Engineer: The target is the diversity-generating retroelement protein Avd from a Candidatus Brocadiia bacterium: MSEDLPVLNAWSDFLDWFFDTLDRFPKKVRFTLTTRLLNLSLDVLEDLIDAKYTSKQEKVLLLNAANRKIEKLRVLSRLCLKKQIFQPRDYERMAKELQFAGAQVGGWLKEAKQKI

The starting nanobody, numbered sequentially along its chain, is: QVQLQESGGGLVQAGGSLRLSCAASGGTFSKYHMGWFRQAPGKEREFVAASTGSGSFTYYADSVRGRFTISRDNAKNTVYLEMNSLKPEDTAVYYCAAAEAGFLLSLLRGGGDFWGQGTQVTVSS

Co-folded model of the target and the binder:
Amino acid sequence: MSEDLPVLNAWSDFLDWFFDTLDRFPKKVRFTLTTRLLNLSLDVLEDLIDAKYTSKQEKVLLLNAANRKIEKLRVLSRLCLKKQIFQPRDYERMAKELQFAGAQVGGWLKEAKQKI
Amino acid sequence: QVQLQESGGGLVQAGGSLRLSCAASGGTFSKYHMGWFRQAPGKEREFVAASTGSGSFTYYADSVRGRFTISRDNAKNTVYLEMNSLKPEDTAVYYCAAAEAGFLLSLLRGGGDFWGQGTQVTVSS
Repeated sequence: MSEDLPVLNAWSDFLDWFFDTLDRFPKKVRFTLTTRLLNLSLDVLEDLIDAKYTSKQEKVLLLNAANRKIEKLRVLSRLCLKKQIFQPRDYERMAKELQFAGAQVGGWLKEAKQKI
Repeated sequence: QVQLQESGGGLVQAGGSLRLSCAASGGTFSKYHMGWFRQAPGKEREFVAASTGSGSFTYYADSVRGRFTISRDNAKNTVYLEMNSLKPEDTAVYYCAAAEAGFLLSLLRGGGDFWGQGTQVTVSS
């Protein structure tokens, strides 16, 4: 399967679930943790969209930025588990999906470097 | 709690065709991405094909692209795998898998939430 096609579709699929999940976060974290998670997740979407339409070297930079943001989401989701904001099942599913998303972006990044 | 049951496996000659079915019960079927995996003896289970919950997107392993077709009928809660131009290397136990919407990559990478018991496909040379 193409490395770049599944990741954009998969990220959009993940965001549907993630936005519903964030909407259920406690009000006490609305302007801190919830806002940060929301912005990171949207920034990843924007990076992936931009990477699709940019030049080879810019594409590499955008994909690296997306991967770093995915890792930030993984770390922050672990904090959400520690603070009992995430149910353990939701955390486990999210952590696995994010790991696979990072791997898929990494594959796209490898392909993009070959075309430079 | 989604339960998956595969059917349609059997013995077929190389070059032949076979259609697998996977019936799902429990949950809202259209909210699940569905996939097919296979495992030959002594080998790791590998991805074959997947269809998103709406059926709008399908994904195929390179080894089956152009020969296999995944489809789904959300009214019947069933996903299908039509296998054409079968080769002896297609011999395996075929498993149906499901992942909830939001977890497409988990499905594609072999991390489905629910699994069927499998159906044997044997392709003779």

Analyst: Every structure and binding outcome here comes from computation rather than experiment.

Engineer: Does mutating the binder's phenylalanine 57 to glutamate and tyrosine 59 to isoleucine compromise recognition of the target?

Analyst: No, predicted recognition is about the same. In CDR2, Phe57 rests against target Asn9, while Tyr59 hydrogen-bonds to it and lies against Pro6. Their replacements only graze the target, suggesting that these contacts are dispensable. The starting design remains the reference.

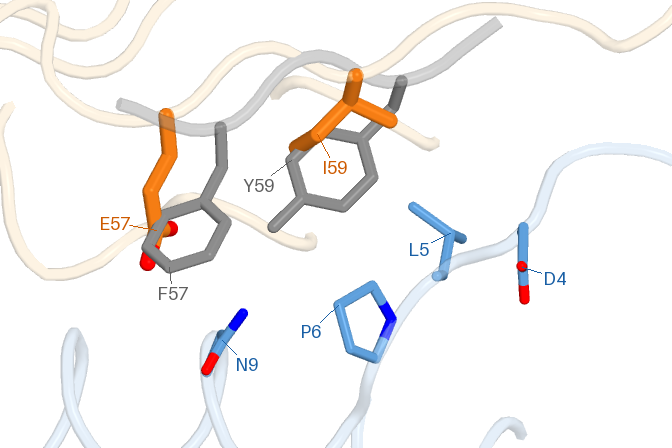
Binder mutations Phe57 to glutamate and Tyr59 to isoleucine near target Leu5, Pro6 and Asn9, with old side chains gray, new ones orange and target residues blue. In every panel, a dashed line is a polar contact in that particular model; the text follows the consensus of the predictions, so the two can differ.

Engineer: Could phenylalanine 103 to leucine, with serine 106 to phenylalanine, boost binding?

Analyst: No, predicted binding falls sharply, and no reliable complex emerges. In CDR3, Phe103 sits against target Trp17, Arg93 and Glu97, and Ser106 hydrogen-bonds to Glu97. Losing either the ring or the hydroxyl could be responsible.

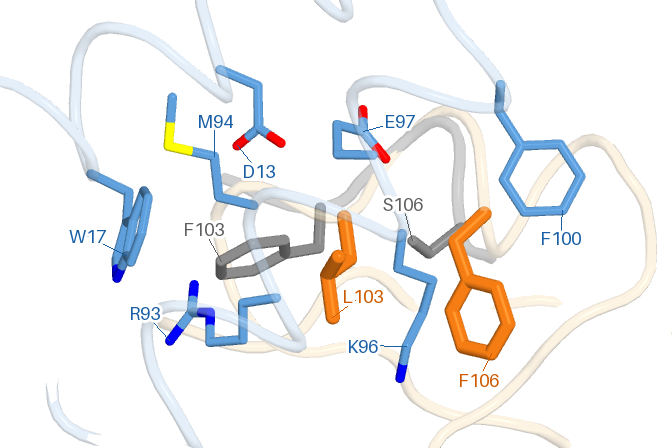
Phe103 to leucine and Ser106 to phenylalanine, with target Trp17, Arg93, Glu97 and Phe100.

Engineer: Does leucine 108 to phenylalanine favour binding or disfavour it?

Analyst: The prediction favours it, and this becomes the reference. Leu108 in CDR3 has no lasting contact, whereas the ring just brushes target Pro6. Binder Leu104 gains packing against target Asp13, while Phe57 and Tyr59 lose theirs. The loop may settle better, though these small shifts hardly explain the gain.

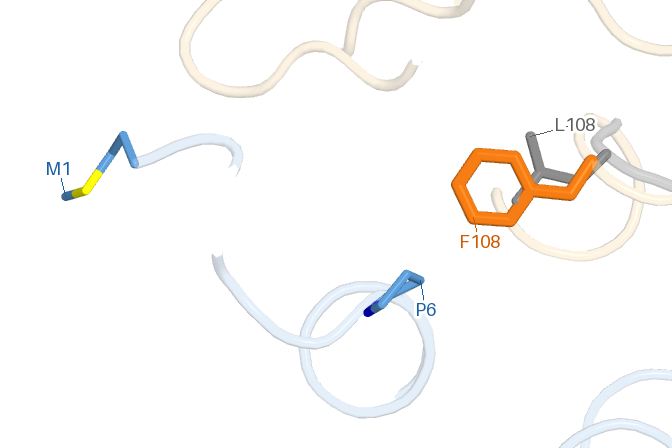
Leu108 to phenylalanine, with target Met1 and Pro6.

Engineer: Were the binder to carry glycine 102 to asparagine, how would it fare?

Analyst: Likely far worse than the reference, with no dependable placement predicted on the target. The backbone of Gly102 hydrogen-bonds to target Asp13. A side chain may crowd that close approach or distort CDR3.

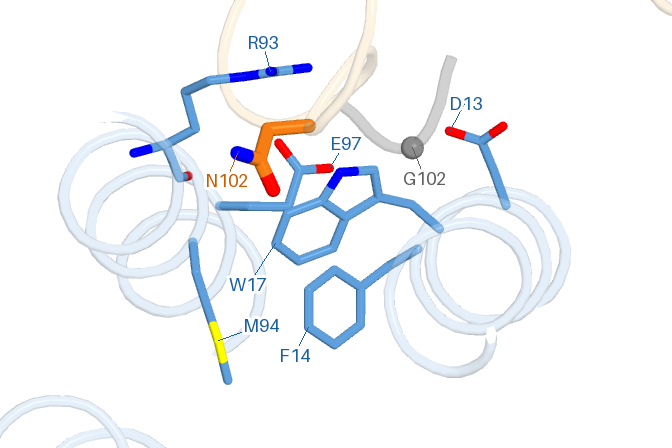
Gly102 to asparagine, overlaid on the earlier pose, with target Asp13, Trp17 and Glu97.

Engineer: Do phenylalanine 108 to leucine and arginine 109 to valine compromise recognition?

Analyst: Yes, severely in the prediction, which leaves the binding mode unresolved. The pair removes the ring near target Pro6 and the arginine lying against target Phe100. The starting design docks with Leu108, so I suspect the branched valine, although it is not isolated.

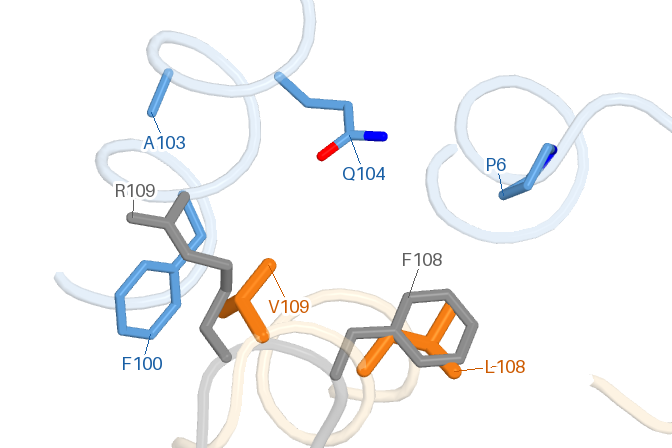
Phe108 to leucine and Arg109 to valine, overlaid on the earlier pose, with target Pro6, Phe100 and Gln104.

Engineer: Could phenylalanine 57 to lysine, plus arginine 109 to tryptophan, strengthen binding?

Analyst: No, the pair is expected to weaken binding greatly, and the complex becomes uncertain. Phe57 only skims target Asn9 and has already been replaced without evident cost. Tryptophan may be too bulky beside target Phe100, but the lysine could also contribute.

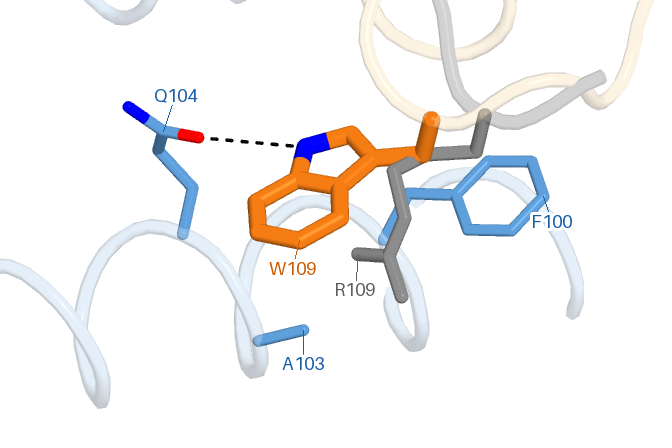
Arg109 to tryptophan, with target Phe100, Ala103 and Gln104.

Engineer: Is the binder's alanine 101 to proline favourable or unfavourable?

Analyst: Unfavourable, by prediction. Both residues lightly touch target Asp13 and Trp17, proline also grazes Arg93, and binder Phe108 sits closer against Pro6. Those contacts do not explain the loss, but proline may constrain the CDR3 backbone awkwardly.

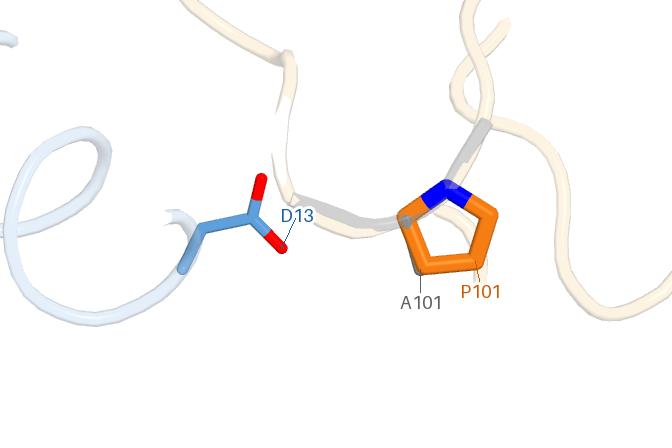
Binder Ala101 to proline, with target Asp13.

Engineer: How would a design with leucine 105 to valine compare?

Analyst: Likely far worse than the reference, with no convincing modelled fit. Leu105 in CDR3 nestles among target Ala10, Phe100 and Ala101, and its backbone hydrogen-bonds to Glu97. Valine is shorter and branches next to the backbone, so it probably fills this hydrophobic patch poorly.

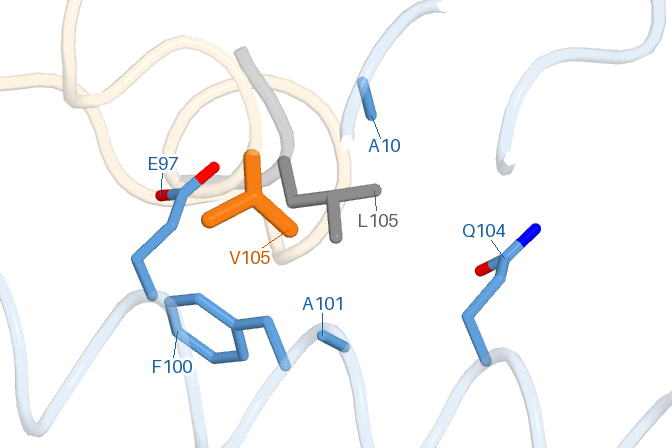
Leu105 to valine, overlaid on the earlier pose, with target Ala10, Glu97, Phe100 and Ala101.

Engineer: Does threonine 58 to serine impair recognition?

Analyst: Yes, predicted recognition is badly impaired, and the binder cannot be placed reliably. Thr58 in CDR2 makes no consistent contact with the target, so the interface offers no explanation.

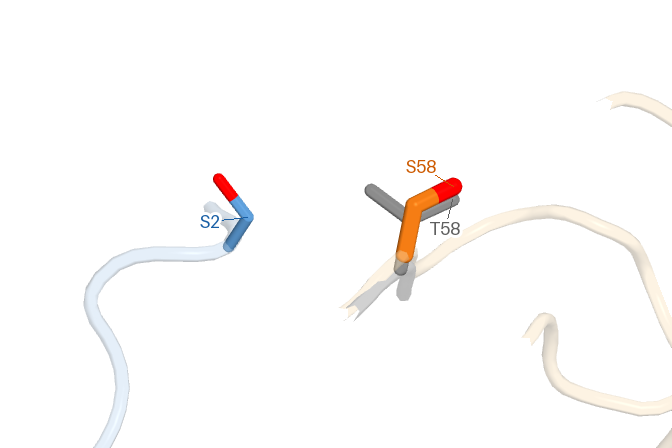
Thr58 to serine, overlaid on the earlier pose, with target Ser2.

Engineer: Could leucine 104 to asparagine improve binding?

Analyst: No, it is predicted to reduce binding steeply, leaving no credible docked structure. Leu104 covers target Ala10 and Asp13, while its backbone hydrogen-bonds to Asp13 and Glu97. A polar amide probably cannot replace the snug nonpolar fit that supports those bonds.

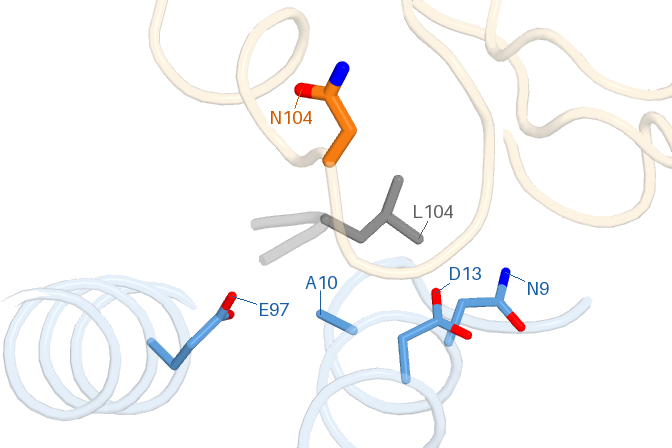
Leu104 to asparagine, with target Ala10, Asp13 and Glu97.

Engineer: Does glycine 111 to aspartate help binding or hinder it?

Analyst: It is predicted to help, and joins Phe108 in the reference. Gly111 in CDR3 has no stable contact, but aspartate forms a salt bridge with target Lys96 and leans on Phe100. Binder Asp113 also pairs with target Arg93, and Tyr59 regains Pro6. Negative charge appears to suit this basic stretch of helix.

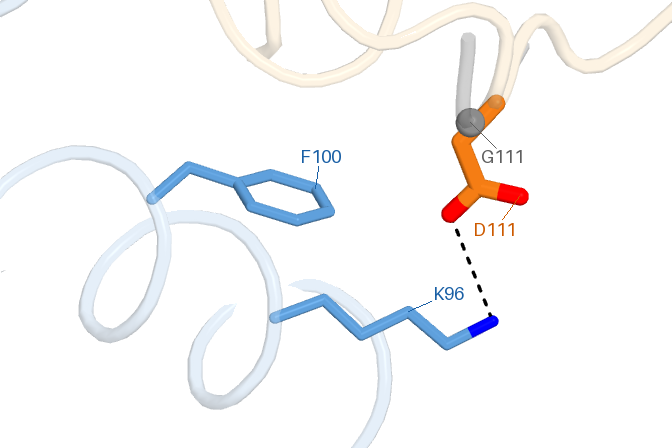
Gly111 to aspartate, with target Lys96 and Phe100.

Engineer: Were the binder to carry phenylalanine 103 to valine, how would it do?

Analyst: Likely far worse than the reference, without a trustworthy computed pose. Valine is hydrophobic, but presumably too small to span target Trp17, Arg93 and Glu97 as the flat ring does.

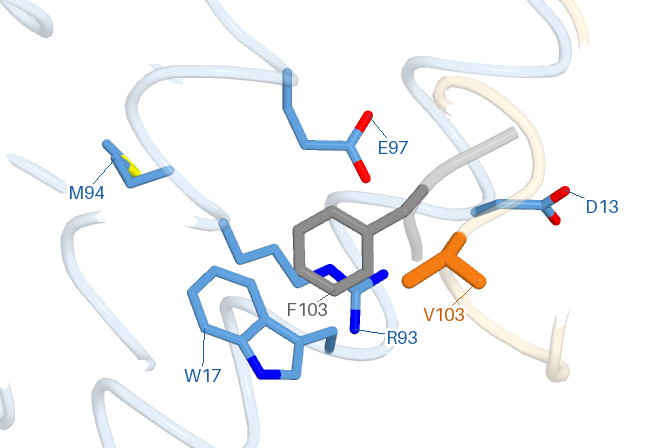
Phe103 to valine, with target Trp17, Arg93 and Glu97.

Engineer: Do glycine 53 to alanine and arginine 109 to serine compromise recognition?

Analyst: No, predicted recognition is essentially unaffected, so the reference stays. Position 53 in CDR2 remains out of steady contact. Ser109 still meets target Phe100 but lacks the arginine's hydrogen bond to Gln104. Binder Leu105 now reaches Gln104, while Asp113 loses its salt bridge. Arginine is therefore not essential here, and the earlier valine and tryptophan may have had unsuitable shapes.

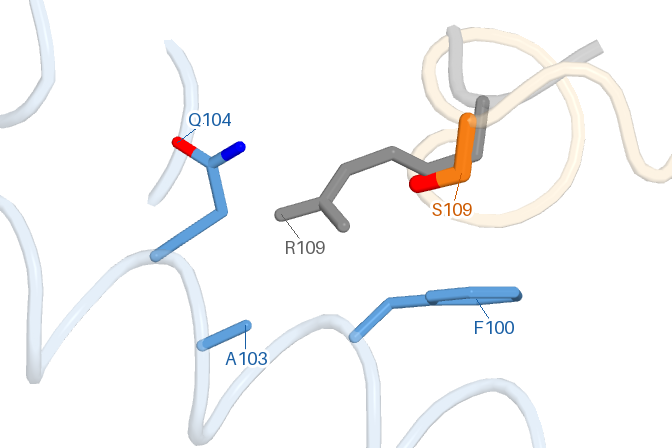
Arg109 to serine, with target Phe100, Ala103 and Gln104.

Engineer: Could the binder's alanine 101 to valine, with leucine 105 to phenylalanine, boost binding?

Analyst: Yes, predicted binding improves, and both join the reference. Val101 only grazes target Asp13. Phe105 keeps the leucine's contacts and extends to target Val7, Trp11 and Gln104. Binder Phe57 settles back against Asn9, while Arg109 loses its hydrogen bond. Fuller hydrophobic packing is a plausible cause, though the two mutations cannot be credited separately.

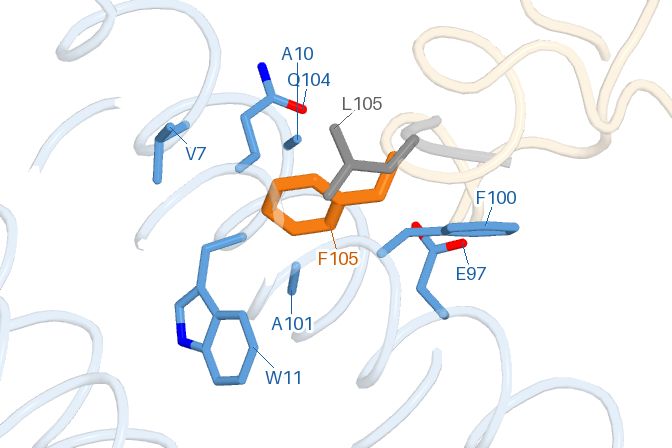
Leu105 to phenylalanine, with target Val7, Ala10, Trp11, Phe100 and Gln104.

Engineer: Do phenylalanine 103 to tyrosine and leucine 104 to phenylalanine favour binding or disfavour it?

Analyst: The prediction strongly disfavours them and finds no clear binding mode. Both enlarge residues whose backbones hydrogen-bond to target Asp13. Crowding could disrupt that arrangement, but this pair does not show which mutation matters.

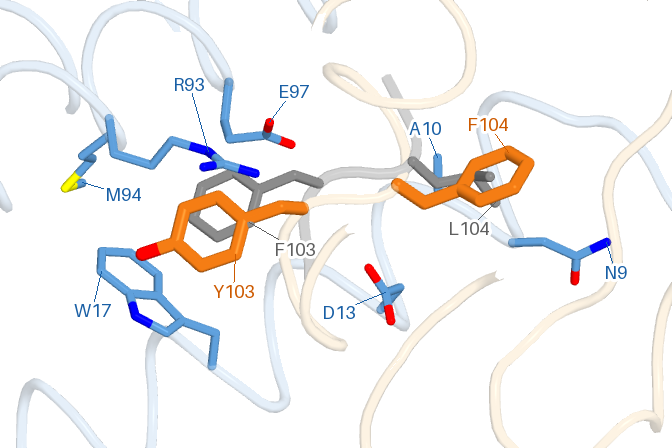
Phe103 to tyrosine and Leu104 to phenylalanine, with target Ala10, Asp13, Trp17 and Glu97.

Engineer: How would the binder fare with phenylalanine 103 to glutamate?

Analyst: Likely far worse than the reference, and the prediction leaves its position on the target undetermined. Although target Arg93 is nearby, glutamate gives up the ring against Trp17 and brings negative charge close to Asp13 and Glu97, which probably repel it.

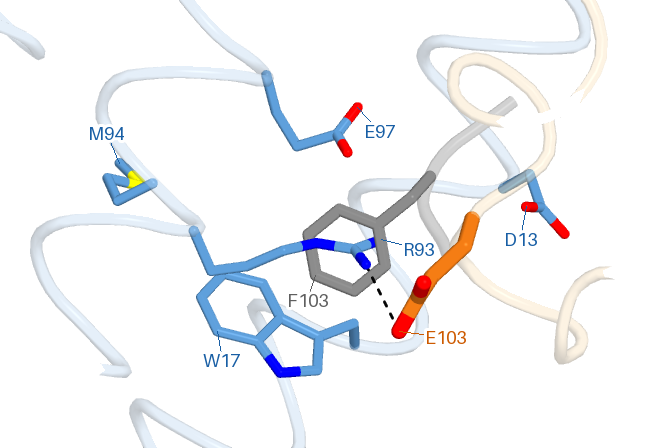
Phe103 to glutamate, with target Asp13, Trp17, Arg93 and Glu97.

Engineer: Does phenylalanine 105 to isoleucine compromise recognition?

Analyst: Yes, predicted recognition suffers greatly. Isoleucine retains target Ala10, Glu97, Phe100 and Ala101 but misses Val7, Trp11 and Gln104, and binder Asp111 slips off Phe100. As with valine, short reach and branching near the backbone seem to suit this site poorly.

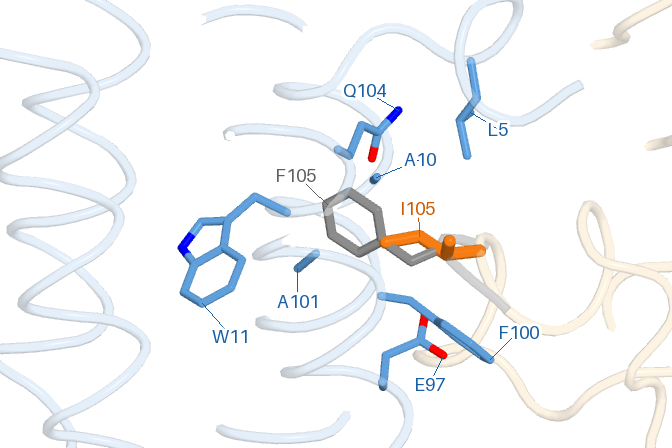
Phe105 to isoleucine, with target Ala10, Trp11, Phe100 and Gln104.

Engineer: Could phenylalanine 103 to tyrosine, on its own, boost binding?

Analyst: No, it is expected to reduce binding sharply. Tyrosine keeps the ring's contacts and adds a hydrogen bond to target Trp17, and binder Tyr59 and Phe108 gain some packing. However, binder Glu100 loses its salt bridge to target Arg93. Accommodating the hydroxyl may cost more than its bond returns. This design still docks, suggesting that Phe104 added to the earlier disruption.

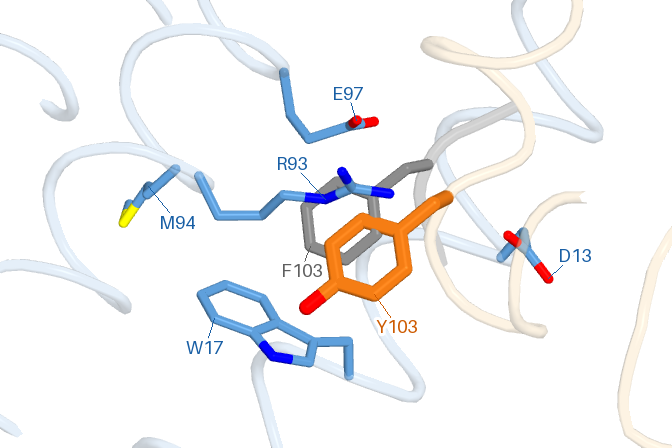
Phe103 to tyrosine, with target Asp13, Trp17, Arg93 and Glu97.

Engineer: Which design is best overall?

Analyst: The one carrying Val101, Phe105, Phe108 and Asp111. It has a confidently modelled interface and is predicted to bind far better than the start: QVQLQESGGGLVQAGGSLRLSCAASGGTFSKYHMGWFRQAPGKEREFVAASTGSGSFTYYADSVRGRFTISRDNAKNTVYLEMNSLKPEDTAVYYCAAAEVGFLFSLFRGDGDFWGQGTQVTVSS

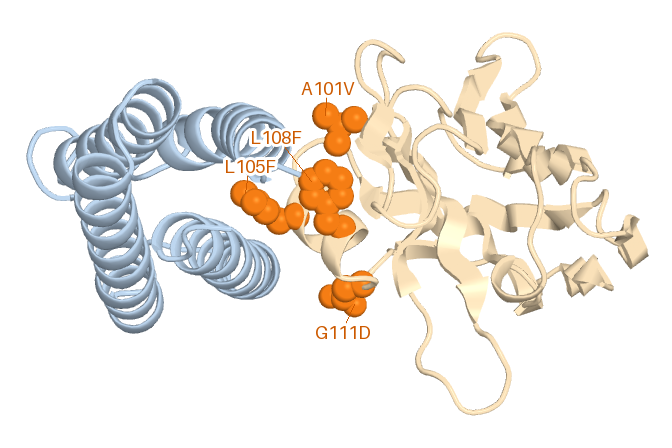
The final complex, with the target pale blue, the binder pale orange and the mutated side chains as orange spheres.

Engineer: What does this target want from a binder?

Analyst: The predictions favour a CDR3 lying against the target's helices, with the backbone of binder residues 102 to 106 hydrogen-bonded to target Asp13 and Glu97. They prefer glycine at 102, phenylalanine at 103 against target Trp17, leucine at 104 over Ala10, and phenylalanine at 105 reaching Val7 and Trp11. Around that core, they favour phenylalanine at 108 and aspartate at 111 facing target Lys96. The best design also keeps Ser106 bonded to target Glu97 and binder Glu100 paired with target Arg93.

Binder positions 57 and 59 appear more forgiving, and 109 accepts arginine or serine, though designs containing valine or tryptophan there fare badly. The predictions argue against proline at 101, asparagine at 102 or 104, valine or isoleucine at 105, and every replacement tried at 103. They also favour keeping Thr58, for reasons the contacts do not reveal.